Tuning the side chains of a minibinder against a Gemmatimonadota protein

The target is a carboxypeptidase regulatory-like domain-containing protein from a Gemmatimonadota bacterium, possibly a single domain of it: MCTKELRFGIQMEVVNAESGNPSAAGATMTLNEGAYFESTVGIEDNSMLIGAPERAGTYIVTVARSGYHTWIRTDVVVTADECHVKTVSLRAELEPI

The starting design is a minibinder of 82 residues: GKKHFEPEVFDVPAKDLAKVIKELIKLGYVPIPPLPPDIDNPKVKLPNVISFVKKGTKIFFKLFPDDDPDYYTLVKLTLVED

Predicted complex (target, then binder):
Amino acid sequence: MCTKELRFGIQMEVVNAESGNPSAAGATMTLNEGAYFESTVGIEDNSMLIGAPERAGTYIVTVARSGYHTWIRTDVVVTADECHVKTVSLRAELEPI
Amino acid sequence: GKKHFEPEVFDVPAKDLAKVIKELIKLGYVPIPPLPPDIDNPKVKLPNVISFVKKGTKIFFKLFPDDDPDYYTLVKLTLVED
């Protein structure tokens, strides 16, 4: 039987590619699939960015922060079983400009 | 000890959507992406998912349509650190 828990299709850790330090403060994650668009922003450096609530799909994912090259991943596939999405864990290593 | 989000899920009647958004903004939450003006106008298109974030708290919200078009889902997300 399905649990009532809500799962997100994507969770994103954001770090500085050079130091490895958490770097999510002010980082904006976007998800696009056709007409579907979702956005969120990290409040603290150690924030986990999450999206695609119970939504399977194939996403273009970006993570952008001032002072860094924009991170992009195409063809991010989120699948689901009969109950919930299977969360895809990603790590955006942001390259300083 | 690990970090995770503990969700609480609330059903929001579609007729109350603008009220709930305004209540969150009044509490200091910032909608992401930015919302169009005049959210009381039913012809105004809102983003598929609205994230609500606030500096200095571990509590976040997400608001998105339910499968039932008469409802929206509001999720309160509490970041828990062990």
């Amino acid at each position: 039987m399905c649990t009532k828990e809500l799962r997100f299709g994507i969770q994103m850790e954001v770090v500085n590619a050079e130091s490895g330090n958490p770097s999510a403060a002010g980082a904006t994650m976007t998800l696009n699939e056709g007409a579907y668009f979702e956005s969120t922003v990290g409040i603290e450096d150690n924030s986990m960015l999450i999206g695609a609530p119970e939504r399977a799909g194939t996403y273009i994912v970006t993570v952008a922060r001032s002072g860094y090259h924009t991170w992009i991943r195409t063809d991010v596939v989120v699948t689901a079983d009969e109950c919930h999405v299977k969360t895809v864990s990603l790590r955006a290593e942001l390259e300083p400009i | 000890g690990k970090k995770h989000f503990e969700p609480e899920v609330f059903d929001v009647p579609a007729k109350d959507l603008a009220k709930v958004i305004k209540e969150l903004i009044k509490l200091g939450y910032v909608p992401i992406p930015p919302l169009p003006p005049d959210i009381d106008n039913p012809k105004v298109k809102l983003p598929n998912v609205i994230s609500f974030v606030k500096k200095g708290t571990k509590i976040f919200f997400k608001l998105f349509p339910d499968d039932d078009p008469d409802y929206y889902t509001l999720v309160k997300l509490t970041l828990v650190e062990d």

The site combines target strand residues, notably Y36 to V41 and I50, with neighbouring loops. On one side, binder N48 and S51 hydrogen bond to the backbone of target F37 and S39, while binder I32 lies across target S39, T40 and V41. Binder K62 and K58 form salt bridges with target E38 and E44, respectively. Target L6, F8, I43, M48, I50 and P53 offer a nonpolar surface to binder F5, V49, V53, F60, F64, V75 and L77.

All structures and outcomes here are computed predictions, and real binding may differ. Each step mutates the binder and compares it with the running best, initially the starting design.

In the first step, V75N is predicted to weaken binding to the target. Binder V75, on strand 5, rests against target L6, whereas the asparagine variant cannot be placed on the target with confidence. Asparagine is close to valine in size but carries a polar amide, for which a leucine side chain offers no hydrogen bonding partner. That mismatch may account for the loss, and V75 stays.

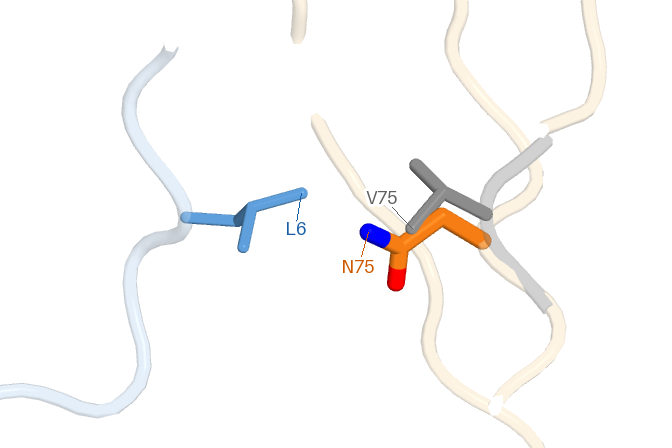
V75N beside target L6, with the old side chain in gray, the new one in orange and the target's residues in blue. These views use one predicted model apiece and draw its polar contacts as dashes; the text counts only contacts that most of the models share.

The F64R variant is compared next, and its predicted binding is worse. On binder strand 4, F64 lays its ring against target L6 and P53. With arginine there, the model finds no reliable arrangement of the complex. A flexible, charged side chain is probably a poor substitute for a flat ring on two nonpolar residues, and the mutation is dropped.

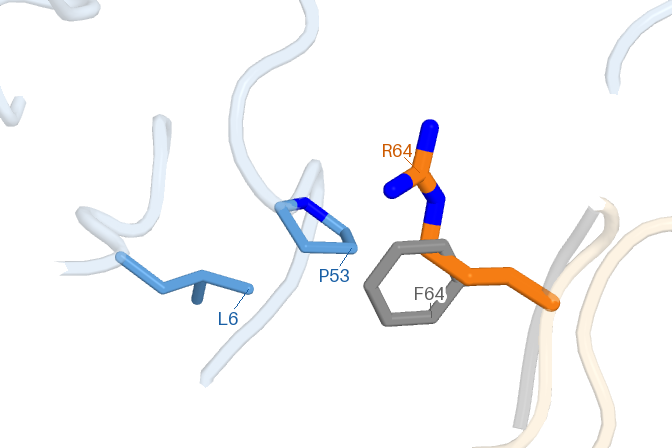
F64R with target L6 and P53.

With K55R, predicted binding is preserved. Binder K55 sits in a loop and only grazes target I43. Arginine makes fuller contact with it, and binder K3 comes to rest against target N46. These added contacts bring no evident benefit, so the running best is unchanged.

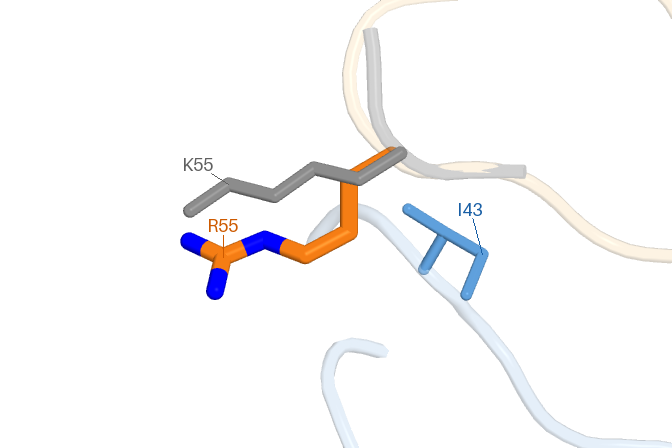
K55R near target I43.

Given V75I/L77F, the binder will likely bind the target far worse. These strand 5 positions originally cover target L6 (from V75) and target F8 and I50 (from L77), and the variant has no dependable bound structure. Both mutations keep the nonpolar character while adding bulk, which suggests crowding, although either could be responsible. Neither is kept.

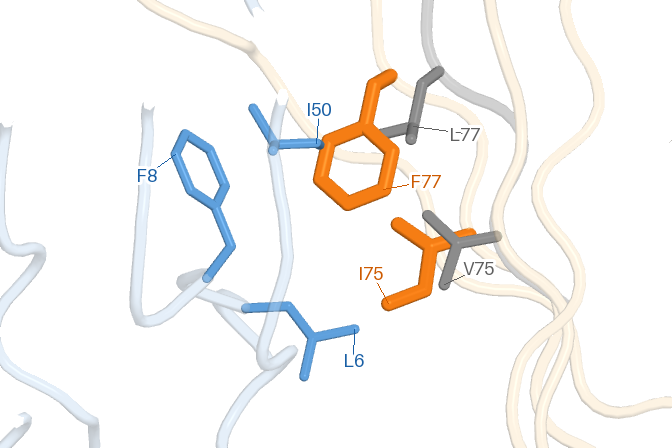
V75I/L77F with target L6, F8 and I50.

For the I32T/V44G variant, the predicted affinity holds steady. On binder strand 2, the smaller, more polar threonine keeps the contact with target S39 but gives up T40 and V41. Binder loop position 44 has no lasting contact as either valine or glycine. Elsewhere, binder K62 gains a hydrogen bond to target T40 and binder L79 meets target S47, perhaps offsetting the lost packing. The pair is not carried forward.

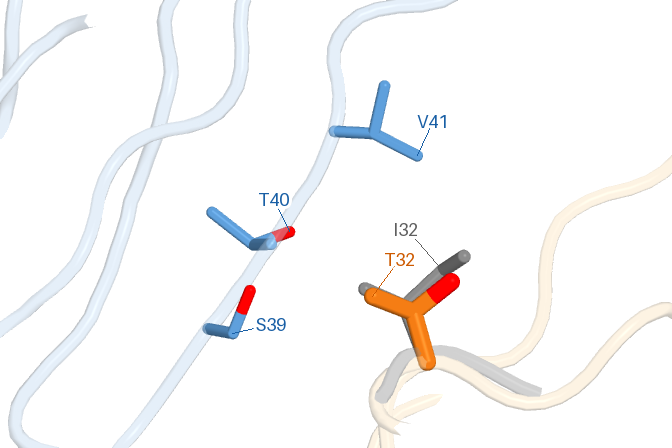
I32T with target S39, T40 and V41.

V75A is likely beneficial for binding the target. Alanine only brushes target L6, where valine pressed against it, so extra contact at this position cannot explain the gain. One reading, consistent with V75N and V75I/L77F, is that space here is tight and a small nonpolar residue lets the surrounding interface settle. The V75A design becomes the running best.

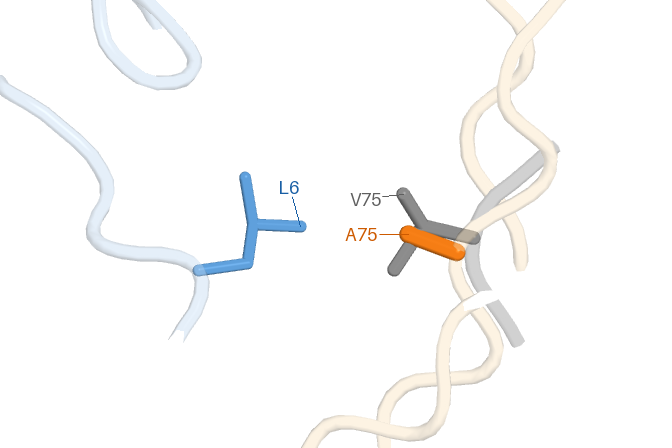
V75A beside target L6.

In the next step, K55Y leaves predicted binding unchanged. In the running best, binder K55 lies against target I43, and tyrosine makes only glancing contact. Lysine, arginine and an aromatic ring all fare alike, so this loop position appears to contribute little. K55 stays.

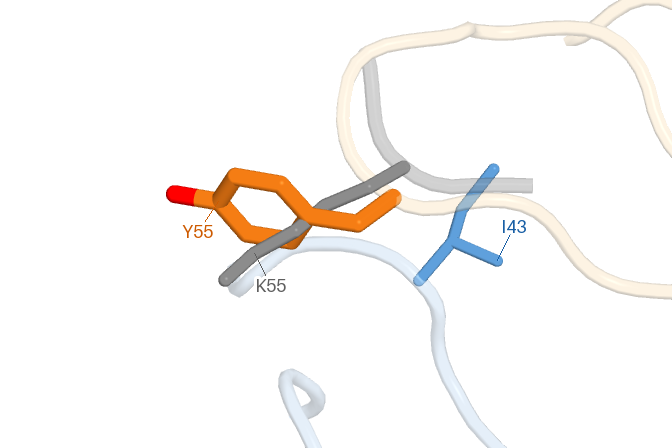
K55Y near target I43.

The K54R variant, at the adjacent loop position, is judged equivalent in predicted binding. Both side chains are positively charged, and both scarcely reach target I43. The salt bridge from binder K58 to target E44 disappears without an evident penalty, a hint that it is not essential. The mutation is set aside.

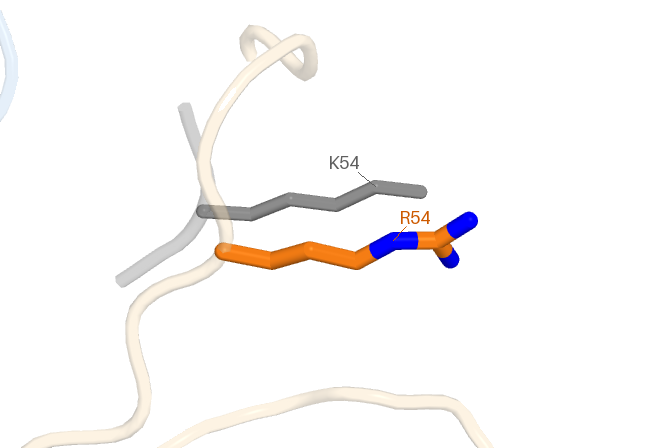
K54R, with no target residue close enough to be drawn.

With A75P, predicted binding is diminished. Proline restores the contact with target L6 that alanine nearly lacks, again showing that touching L6 from here is not enough. Proline has no backbone NH and restricts the chain's geometry, so it may distort binder strand 5. The bridge from binder K58 to target E44 is also lost, but that did no apparent harm with K54R. A75 remains.

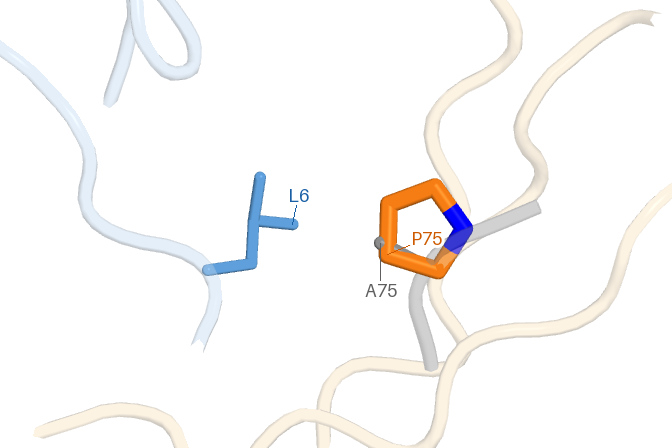
A75P beside target L6.

If the binder is given K54W/L79Y, it will likely bind the target no differently. Tryptophan at binder position 54 stays as marginal to target I43 as lysine was. On strand 5, binder L79 only skims target N46 and M48, while tyrosine hydrogen bonds to the N46 backbone and lies against M48. However, binder L77 loses its contact with target I50. The gains and the loss may cancel, and neither mutation is adopted.

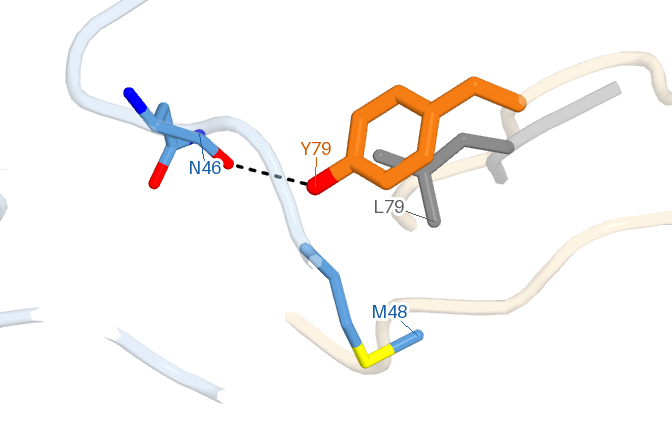
L79Y with target N46 and M48.

For the F60M/L77V variant, the predicted affinity improves. Binder F60, on strand 4, began against target I43 but has no consistent contact in the running best, whereas methionine reaches target I50. Valine at 77 retains both of leucine's partners, target F8 and I50. Binder P7 also meets target F8, and the bridge from binder K58 to target E44 is lost. A flexible methionine beside a shorter valine may fit around I50 more easily, though their contributions cannot be separated. Both enter the running best.

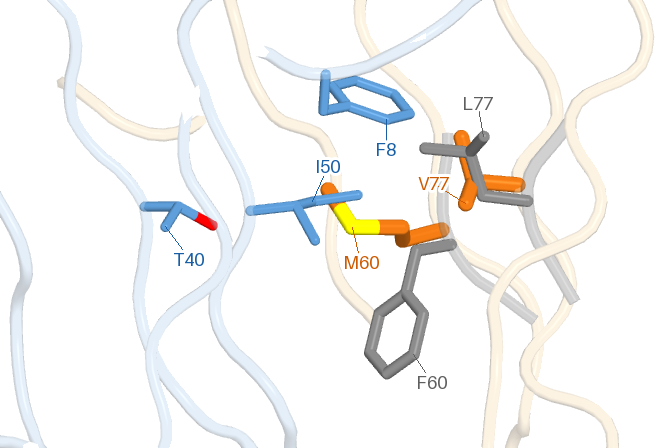
F60M/L77V with target F8, T40 and I50.

I32V/V49P is likely neutral for binding the target. The shorter valine at binder position 32 keeps target S39 and T40 but no longer reaches V41. In the binder loop, proline at 49 lies against target Y36 and E38 just as valine did, and binder K3 picks up target N46. Together with I32T/V44G, this suggests that position 32 tolerates some trimming. The running best stays as it is.

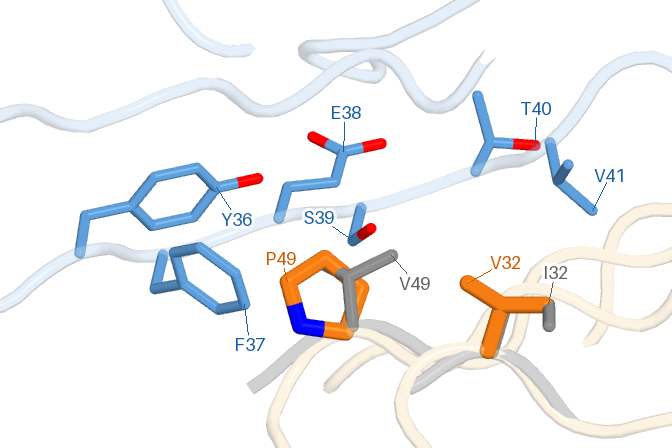
I32V/V49P beside the target stretch from Y36 to V41.

K62G/F64I is predicted to weaken binding greatly. Binder K62, on strand 4, does several jobs: its hydrocarbon stem lies on target F8 and I50, while its charged tip pairs with target E38 and hydrogen bonds to the I50 backbone. Glycine does none of this. Isoleucine at 64 still covers target L6 and P53, but binder S51 loses its hydrogen bond to target S39 and its contact with T40, and binder V49 shifts from target Y36 to P53. Removal of the lysine is the likelier cause, although F64I may contribute. Both mutations are discarded.

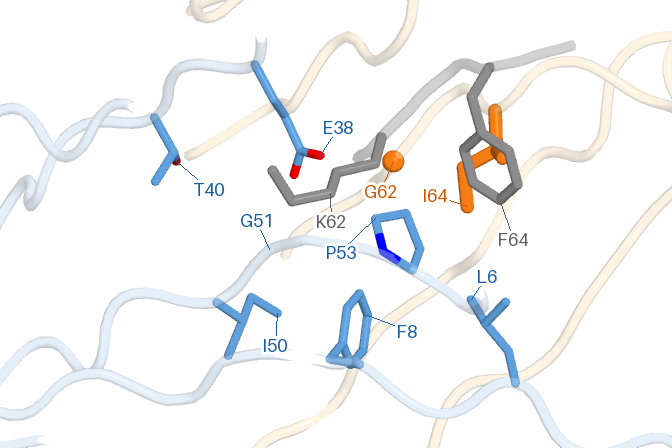
K62G/F64I with target residues including L6, F8, E38, I50 and P53.

The N48I/S51R/M60Y variant is judged far worse in predicted binding. Beforehand, binder N48 rests on target Y36, binder S51 on strand 3 touches target T40 and bonds to the S39 backbone, and binder M60 meets target I50. The variant yields no trustworthy complex, so its new contacts are unknown. A long arginine may not fit where serine lies close to the target strand, but the lost amide at 48 or the ring at 60 could also matter. None is retained.

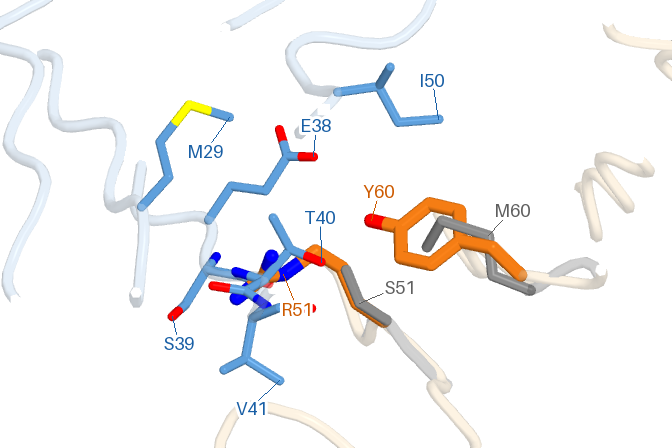
S51R and M60Y, with the variant laid onto the earlier design's pose, near target E38 to V41 and I50.

With F64M/V77I, predicted binding is diminished. Methionine at binder position 64 still touches target L6 and P53, and isoleucine at 77 still touches target F8 and I50. The only contact lost is between binder V49 and target Y36, so the contacts explain little. Every variant lacking F64 has fared worse, which suggests that the ring's shape matters, though V77I may share the blame here. The pair is dropped.

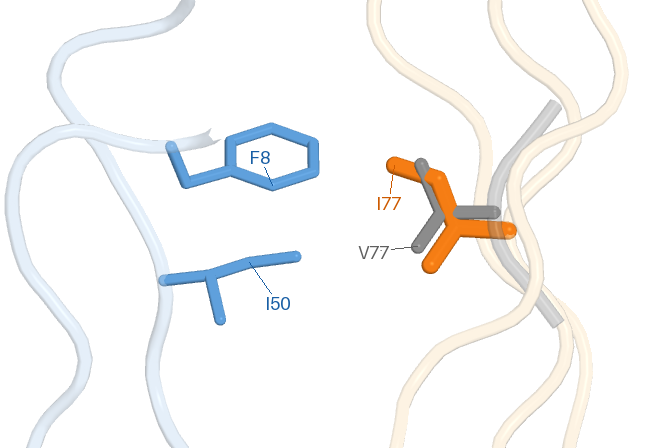
V77I with target F8 and I50.

If the binder is given P47K/V49P/V77L, it will likely bind the target far better. Binder loop position 47 makes no sustained contact as proline or lysine. Proline at 49 keeps target Y36 and E38, and the restored leucine at 77 keeps target F8 and I50. The contacts change elsewhere: binder K3 now forms a salt bridge with target E44, rests on target N46 and shares a backbone-to-backbone hydrogen bond with it. Meanwhile, binder F5, P7 and I32 let go of target M48, F8 and T40, respectively.

Moving a proline within the loop, together with a longer residue at 77, may reseat the binder so that its first strand engages the target loop. V49P was neutral alongside I32V, and no single mutation can take the credit. All three are carried forward.

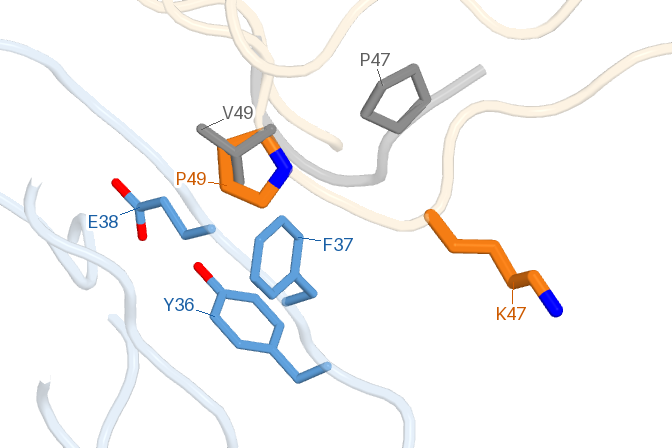
P47K and V49P near target Y36, F37 and E38.

This variant is the best design overall, with a confidently modelled interface and predicted binding far better than at the start. It carries P47K, V49P, F60M and V75A, with position 77 back to its original leucine: GKKHFEPEVFDVPAKDLAKVIKELIKLGYVPIPPLPPDIDNPKVKLKNPISFVKKGTKIMFKLFPDDDPDYYTLAKLTLVED

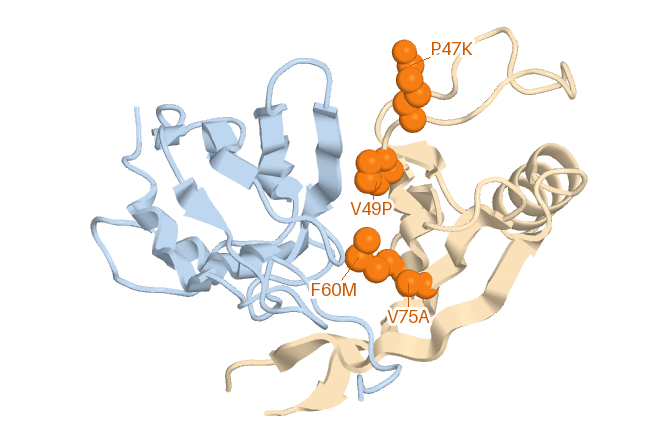
The final complex, with the target in pale blue, the binder in pale orange and the side chains that differ from the start as orange spheres.

Against this target, the predictions favor closely fitted nonpolar side chains bordered by specific polar contacts. Target L6 and P53 are best served by phenylalanine at binder position 64, with a small alanine at 75. Target F8 and I50 suit an aliphatic residue at 77, leucine in the best design, and lysine at 62, which also pairs with target E38. Along the target strand, the favored design keeps N48 and S51 for hydrogen bonds to the F37 and S39 backbone, with proline at 49 against target Y36. Binder K3 and K58 supply positive charge for target E44, and K3 also bonds to the target N46 backbone. K47 and M60 belong to favorable combinations but make no steady contact in the final model.

The predictions disfavor asparagine or proline at 75 and arginine at 64. They also warn, through combined mutations, against enlarging 75 and 77 together, stripping the side chain from 62, or placing bulky residues at 48, 51 and 60 at once. Binder positions 32, 54 and 55 tolerate the changes tried, with no predicted gain.